Binder design against a THUMP domain-containing protein

Target, a THUMP domain-containing protein from Candidatus Muproteobacteria: MDIIVSYSWNHFSPARREALHVLKEFGDPGATMEKTAVAGIAVVHTGLDSRDVIRRCRERARTGPQFQFAVKWVPVDYWCATDLDAVRKVIQEQLKPRINADETWGMKVHKRRWQRYHTSEIVAHLAAGMDRKVNLDQPDWILWVDVVGADTALALLRPDEIFSLEPAHT

Starting minibinder: MKSLKEFLKKFDDKVKSFEKRRKKSKKSSEEKEKIDEKIFSEMRQMLLNVNSSNPEEAEQKKANVLALLPQVIQAAEEEDQ

This is the structural model for those sequences.
Amino acid sequence: MDIIVSYSWNHFSPARREALHVLKEFGDPGATMEKTAVAGIAVVHTGLDSRDVIRRCRERARTGPQFQFAVKWVPVDYWCATDLDAVRKVIQEQLKPRINADETWGMKVHKRRWQRYHTSEIVAHLAAGMDRKVNLDQPDWILWVDVVGADTALALLRPDEIFSLEPAHT
Amino acid sequence: MKSLKEFLKKFDDKVKSFEKRRKKSKKSSEEKEKIDEKIFSEMRQMLLNVNSSNPEEAEQKKANVLALLPQVIQAAEEEDQ
């Protein structure tokens, strides 16, 4: 299972040591972490359930040693080519069916340095045909879209399935 | 139950409010404005094209399209930064 981990762009080595130490504490000494085409963004490969990892990271941050370098962890459900039609296909076929008819959702797009489209174009194109109730303040689901160079990470997340040390992320 | 006319009015009012704020701030470009105008036109067409034999379902589908508009507007405002 893959998790996107954010770190300060010049601190990959200490971020990797920290993240792999934490995963070993959780019972995965064989986890790996590798850079992506985007500075400050890495991918963790773990045998653990990614949502369990997030839950345990959140608990660890409240009661134990602080995270210093690996400061944002987001599960990945799917990878696809960075192409709006390819991304929309995964959303419609794999993620939309997981949102019950009476549940609400909102989208979070991180285009990084991808300049092909304006963010409004991305949101409008990917949200077309979702046909589910939107709530931007307190959604039941966050549709996470993370453009990571040539590949895009997608996840359908509960609000508490994101780990971040930044106070502005609520 | 809300009519299609009520949904379109709410849609058009939100877009008009955004366009007024954008003109006042002067942070956008003509190209960005044309792109967003096309997007708003396409979303407005989605409201017009809602098709369901169940009146409650039709109303909910229109509400879903209308509720998406603030997210698209927020994305456009962030792009203006």

Nothing here was measured; the structures and binding outcomes are all computed predictions.

1. The starting design, as the first template, received glycine in place of Val72, a helix 3 residue that rested against target Ala124. The predicted effect on binding was strongly detrimental, and the template was kept. No reliable binding pose emerged. Glycine probably both removed nonpolar packing and made the helix less stable.

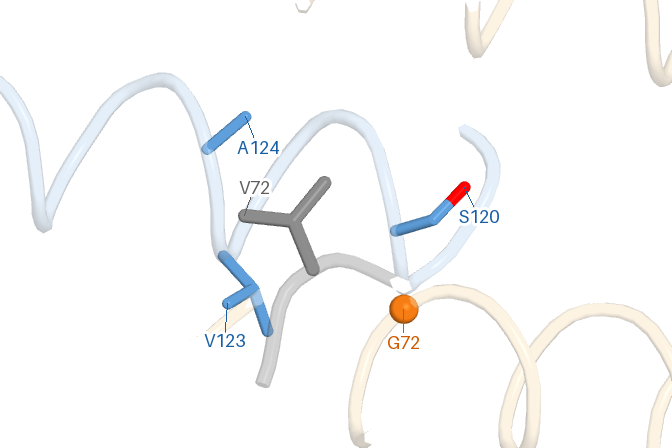
Glycine (orange) in place of binder Val72 (gray), with target Ser120, Val123 and Ala124 (blue). These views use one predicted model apiece and draw its polar contacts as dashes; a bond that most other predictions lack is treated as absent in the text.

2. This candidate had threonine in place of Leu68, which packed from helix 3 against target Trp105 and Ala127. Predicted affinity improved greatly, and the candidate became the template. Thr68 only grazed target Ala127 and Val134, binder Gln71 shifted its packing from target Met107 and Val123 to Val134, and binder Glu79 lost a hydrogen bond to target Thr119. The contacts did not explain the gain, though a smaller side chain may have eased crowding.

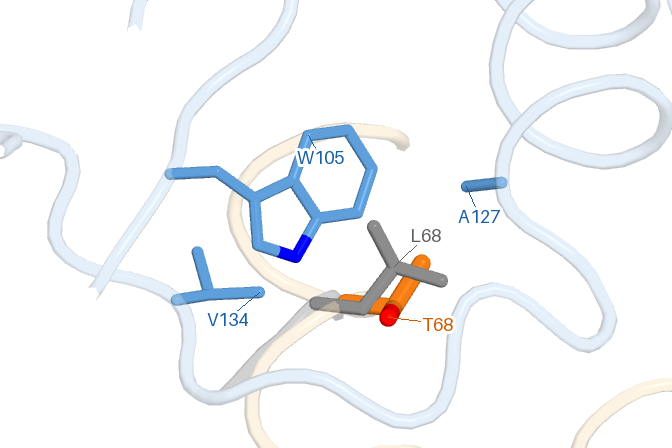
Threonine in place of binder Leu68, with target Trp105, Ala127 and Val134.

3. The change was isoleucine in place of Ala76, on helix 3 and just within reach of target Ser120. Modelled affinity was lower than the template's, and the change was dropped. Ile76 packed against that serine, but binder Ala75 lost contact with target Thr119 and Ser120. Binder Glu79 regained its hydrogen bond to target Thr119 while losing its packing on His118. The added bulk may have displaced its neighbors in this template.

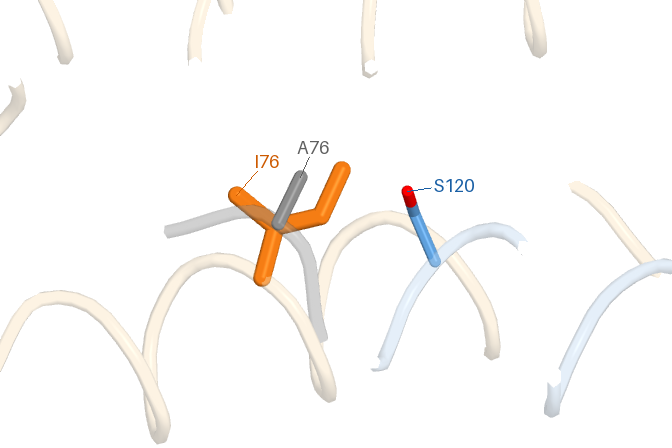
Isoleucine in place of binder Ala76, with target Ser120.

4. Helix 3 received aspartate in place of Asn64, which touched target Arg132, and leucine in place of Gln71, which hydrogen-bonded to the target's Met107 backbone and touched Val134 and Leu136. Together the changes tightened predicted binding and entered the template. Leu71 lay against target Trp105, Gly106, Val134 and Leu136, while Asp64 met the like charge of target Asp131. Covering a hydrophobic patch with leucine seemed the likelier benefit, but neither change was tested alone.

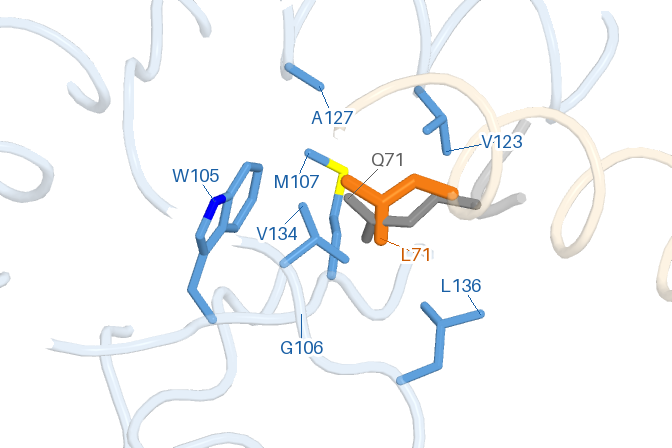
Leucine in place of binder Gln71, with target Trp105, Gly106, Met107, Val134 and Leu136.

5. This candidate put threonine in place of Asp36 on helix 2, with isoleucine in place of Val72, serine in place of Ala75 and asparagine in place of Ala76 on helix 3. Asp36 had hydrogen-bonded to target Ser120, which Ala76 brushed; Val72 had touched target Ser120 and Ala124, and Ala75 target Thr119 and Val123. The computed effect on binding was severely detrimental, and the template stood. No dependable complex was found. A disturbed hydrogen bond or crowding against the target helix could have been responsible.

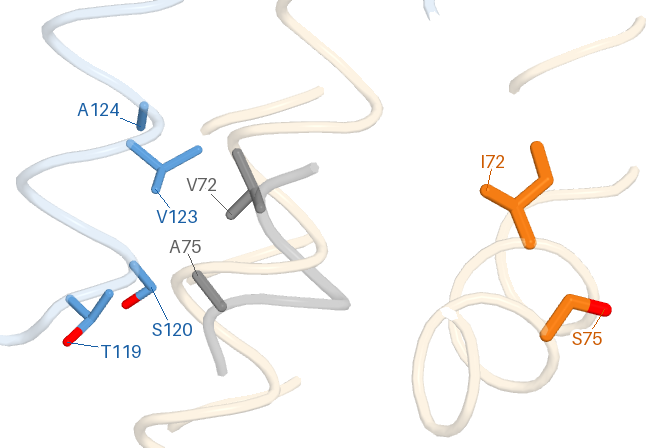
Serine in place of binder Ala75 and isoleucine in place of Val72, overlaid on the template's pose, with target Thr119, Ser120, Val123 and Ala124.

6. Helix 3 took isoleucine in place of Gln74, which touched target Leu136, and lysine in place of Glu79, which formed a salt bridge with target Lys111, packed against His118 and Thr119, and hydrogen-bonded to the latter's backbone. Expected affinity diminished sharply versus the template, and both changes were discarded. The binder could not be placed with confidence. Charge reversal beside target Lys111 was a plausible cause, though inseparable from the other change.

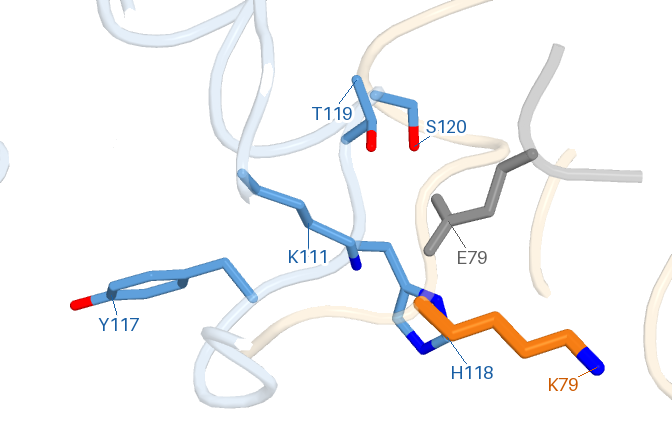
Lysine in place of binder Glu79, overlaid on the template's pose, with target Lys111, His118 and Thr119.

7. Threonine went in place of Gln74, the binder residue lying against target Leu136. The candidate's predicted affinity was far lower, so the template remained. Its pose was uncertain. A short, beta-branched side chain may have suited the helix poorly or failed to reach that leucine.

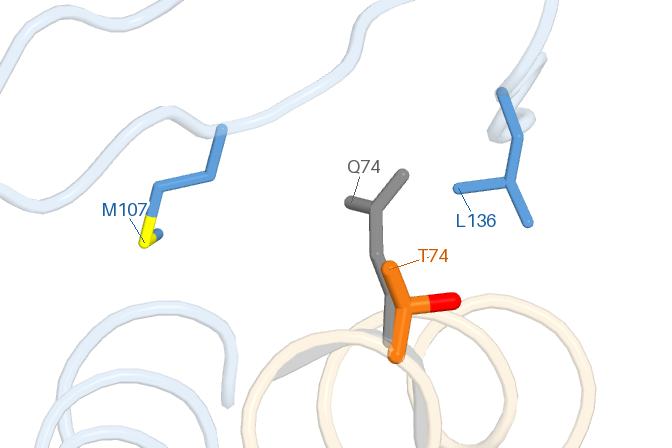
Threonine in place of binder Gln74, with target Met107 and Leu136.

8. The change was glycine in place of Ala67, a helix 3 residue in faint contact with target Val134. Built into the template, it tightened modelled binding and was carried forward. Gly67 still only skimmed that valine; binder Met46 gained contact with target Ala128, and binder Glu78 lost a salt bridge to target Lys108. Removing the methyl group perhaps let the helices settle differently.

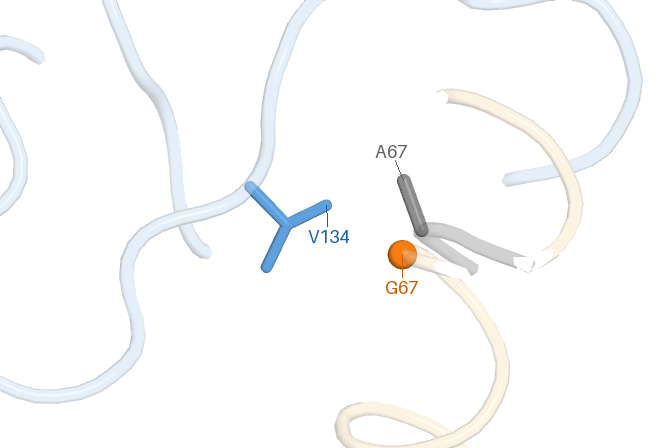
Glycine in place of binder Ala67, with target Val134.

9. This candidate paired phenylalanine in place of Asp64, which touched target Asp131 and Arg132, with serine in place of Val72, which touched target Ser120 and Ala124. The effect on predicted binding was highly detrimental, and neither was kept. No trustworthy pose resulted. An aromatic ring against a charged loop, a hydroxyl at a nonpolar contact, or both may have been at fault.

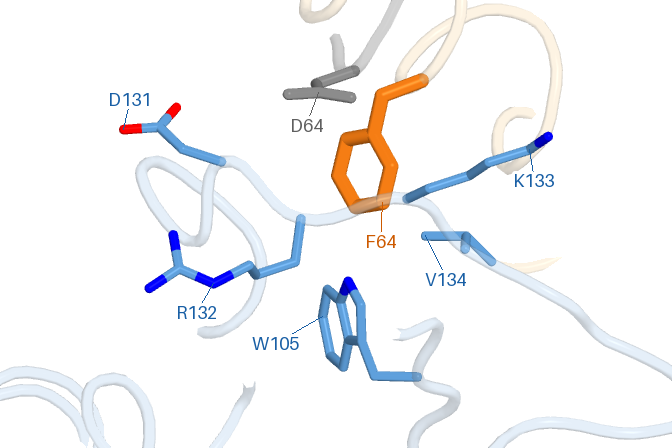
Phenylalanine in place of binder Asp64, overlaid on the template's pose, with target Asp131, Arg132 and Lys133.

10. Tyrosine was tried in place of Asp64, which sat against target Arg132 and the similarly acidic Asp131. Computed affinity fell far below that of the template, which was retained. The binding arrangement was unresolved. Removing charge repulsion was evidently not enough, and this loop may leave little room for a large ring.

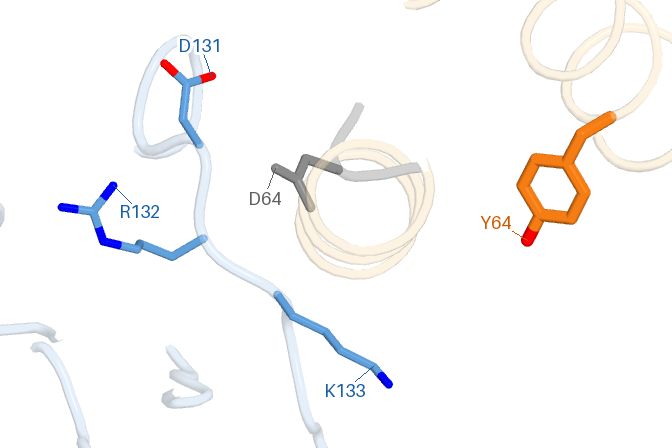
Tyrosine in place of binder Asp64, overlaid on the template's pose, with target Asp131, Arg132 and Lys133.

11. Helix 2 received histidine in place of Ile35 and lysine in place of Ile39; between them, these isoleucines had covered target His118, Ser120 and Glu121. Helix 3 received valine in place of Leu71, which touched target Trp105, Val134 and Leu136, and aspartate in place of Glu78, which grazed target Lys108. Predicted affinity was much lower, leaving the template unchanged. No convincing pose appeared. Lost hydrophobic packing was a possible cause, but no single change could be blamed.

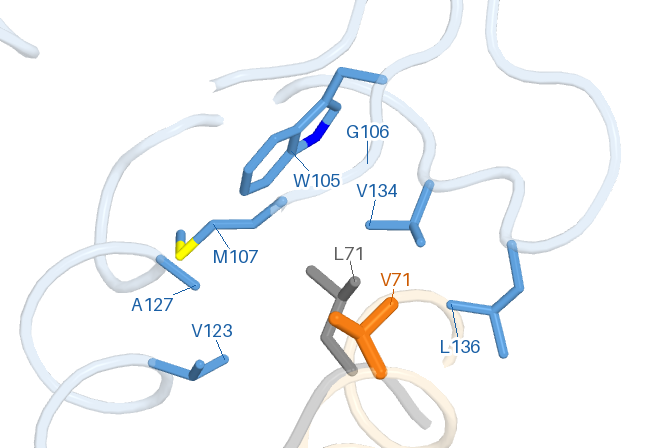
Valine in place of binder Leu71, overlaid on the template's pose, with target Trp105, Val134 and Leu136.

12. This candidate carried alanine in place of Glu78, which scarcely reached target Lys108. The change roughly preserved predicted binding and was not adopted. Ala78 made no lasting target contact, suggesting that the glutamate had contributed little in this template.

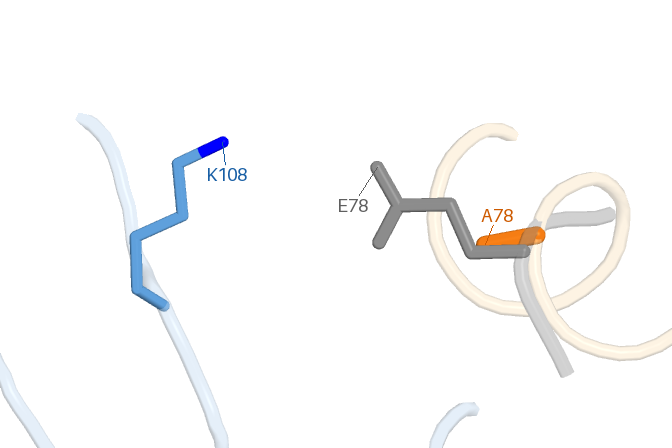
Alanine in place of binder Glu78, with target Lys108.

13. Proline went in place of Ala75, which nestled against target Thr119, Ser120 and Val123, and alanine in place of Glu79, which engaged target Lys111, His118 and Thr119. The modelled effect on binding was very detrimental, and the template stood. The complex had no reliable geometry. Proline could have distorted helix 3, while alanine could form neither the glutamate's salt bridge nor its hydrogen bond.

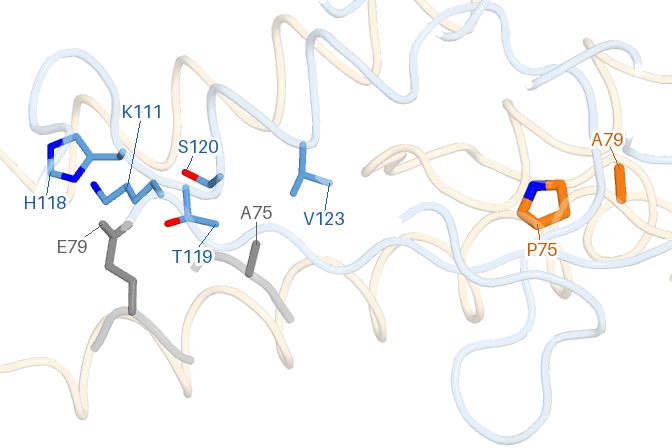
Proline in place of binder Ala75 and alanine in place of Glu79, overlaid on the template's pose, with target Lys111, Thr119, Ser120 and Val123.

14. Helix 2 took serine in place of Glu31, which brushed target His118, and valine in place of Ile39, which touched target Ser120 and Glu121. Helix 3 took histidine in place of Pro70, beside target Leu136, and isoleucine in place of Leu71, against target Trp105, Val134 and Leu136. Predicted affinity diminished, and the template was kept. Ser31 had no steady contact, Val39 and His70 kept the existing partners, and Ile71 exchanged target Leu136 for Met107 and Val123. Binder Met46, Asp64 and Ala75 lost contacts while Gln74 and Glu78 gained them, perhaps reflecting a less favorable seating.

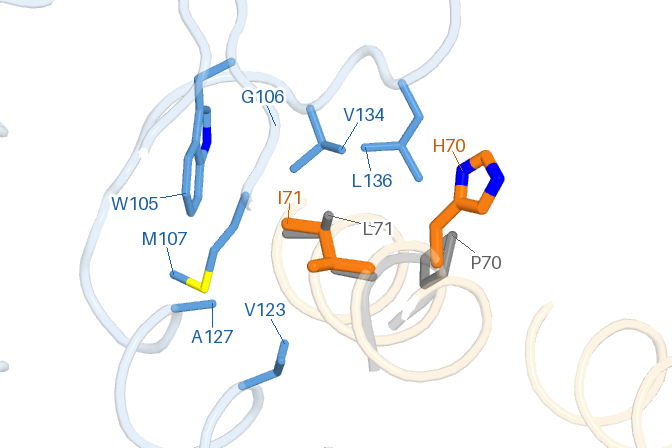
Isoleucine in place of binder Leu71 and histidine in place of Pro70, with target Trp105, Met107, Val123, Val134 and Leu136.

15. This candidate had valine in place of both Ile35 and Ile39, which spanned target His118, Ser120 and Glu121; leucine in place of Pro70, against target Leu136; and isoleucine in place of Ala76, near target Ser120. The set tightened predicted binding and became the template. The valines and Leu70 kept those partners, Ile76 packed against target Ser120, and binder Glu78 regained its salt bridge to target Lys108, although binder Met46, Asp64 and Leu71 shed some packing. Replacing proline may have steadied helix 3, and the smaller valines may have accommodated Ile76, which had been unfavorable alone.

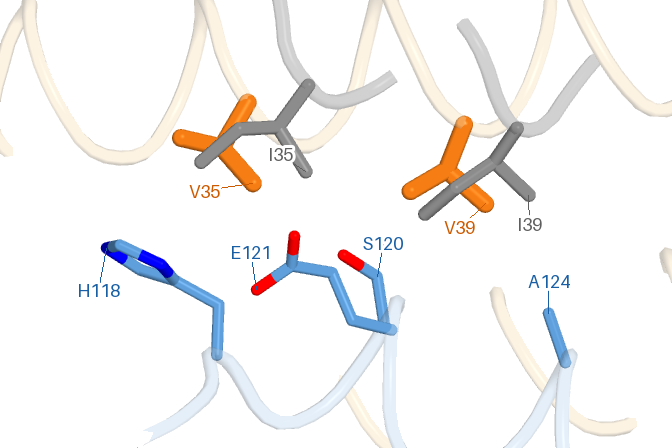
Valine in place of binder Ile35 and Ile39, with target His118, Ser120 and Glu121.

16. Alanine went in place of Leu71, which lay against target Trp105, Gly106 and Val134. The change greatly loosened predicted binding and was rejected. Ala71 only grazed target Val123 and Leu136, and binder Leu70 lost its contact with the latter. A methyl group was probably too small to cover the hydrophobic patch.

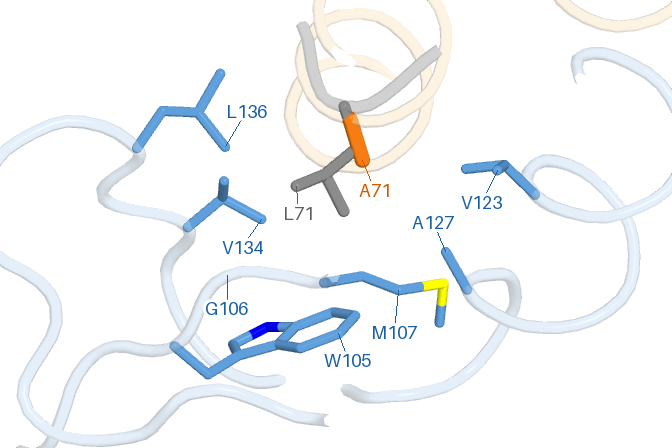
Alanine in place of binder Leu71, with target Trp105, Gly106, Val123, Val134 and Leu136.

Candidate 15 was best overall, with predicted binding far better than the starting design's. It carried the new residues Val35, Val39, Asp64, Gly67, Thr68, Leu70, Leu71 and Ile76.

Final sequence: MKSLKEFLKKFDDKVKSFEKRRKKSKKSSEEKEKVDEKVFSEMRQMLLNVNSSNPEEAEQKKADVLGTLLLVIQAIEEEDQ

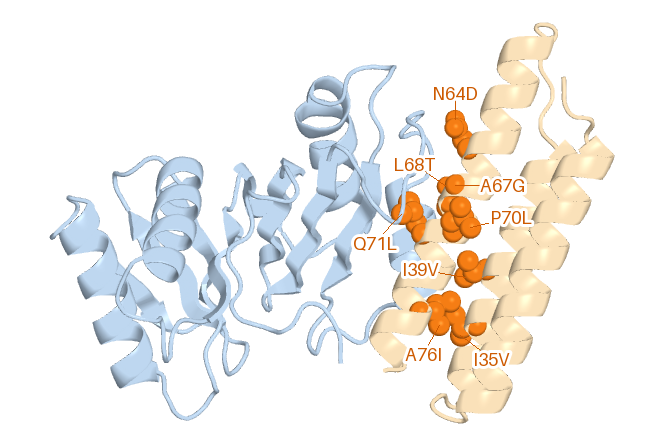
The final complex, with the target pale blue, the binder pale orange and the changed side chains as orange spheres.

On binder helix 3, the predictions favored leucine at 71 against target Trp105, Gly106 and Val134, with small residues nearby: glycine at 67, and threonine at 68 facing target Ala127. They also favored keeping Gln74, and Val72 against target Ser120, Val123 and Ala124.

Other preferences rested only on combined changes: Ala75, Glu79 hydrogen-bonding to target Thr119, Leu70 against target Leu136 and, on helix 2, Asp36 hydrogen-bonding to target Ser120, with compact aliphatic residues at 35 and 39 beside target Glu121. Binder Ile76 appeared to depend on its surroundings, Asp64 was tolerated near a like charge, and Glu78 was dispensable when tested alone.

The predictions argued against aromatic rings at binder position 64, alanine at 71, glycine at 72 and beta-branched residues at 74. Less certainly, they disfavored proline at 75 and removing or reversing the charge at 79.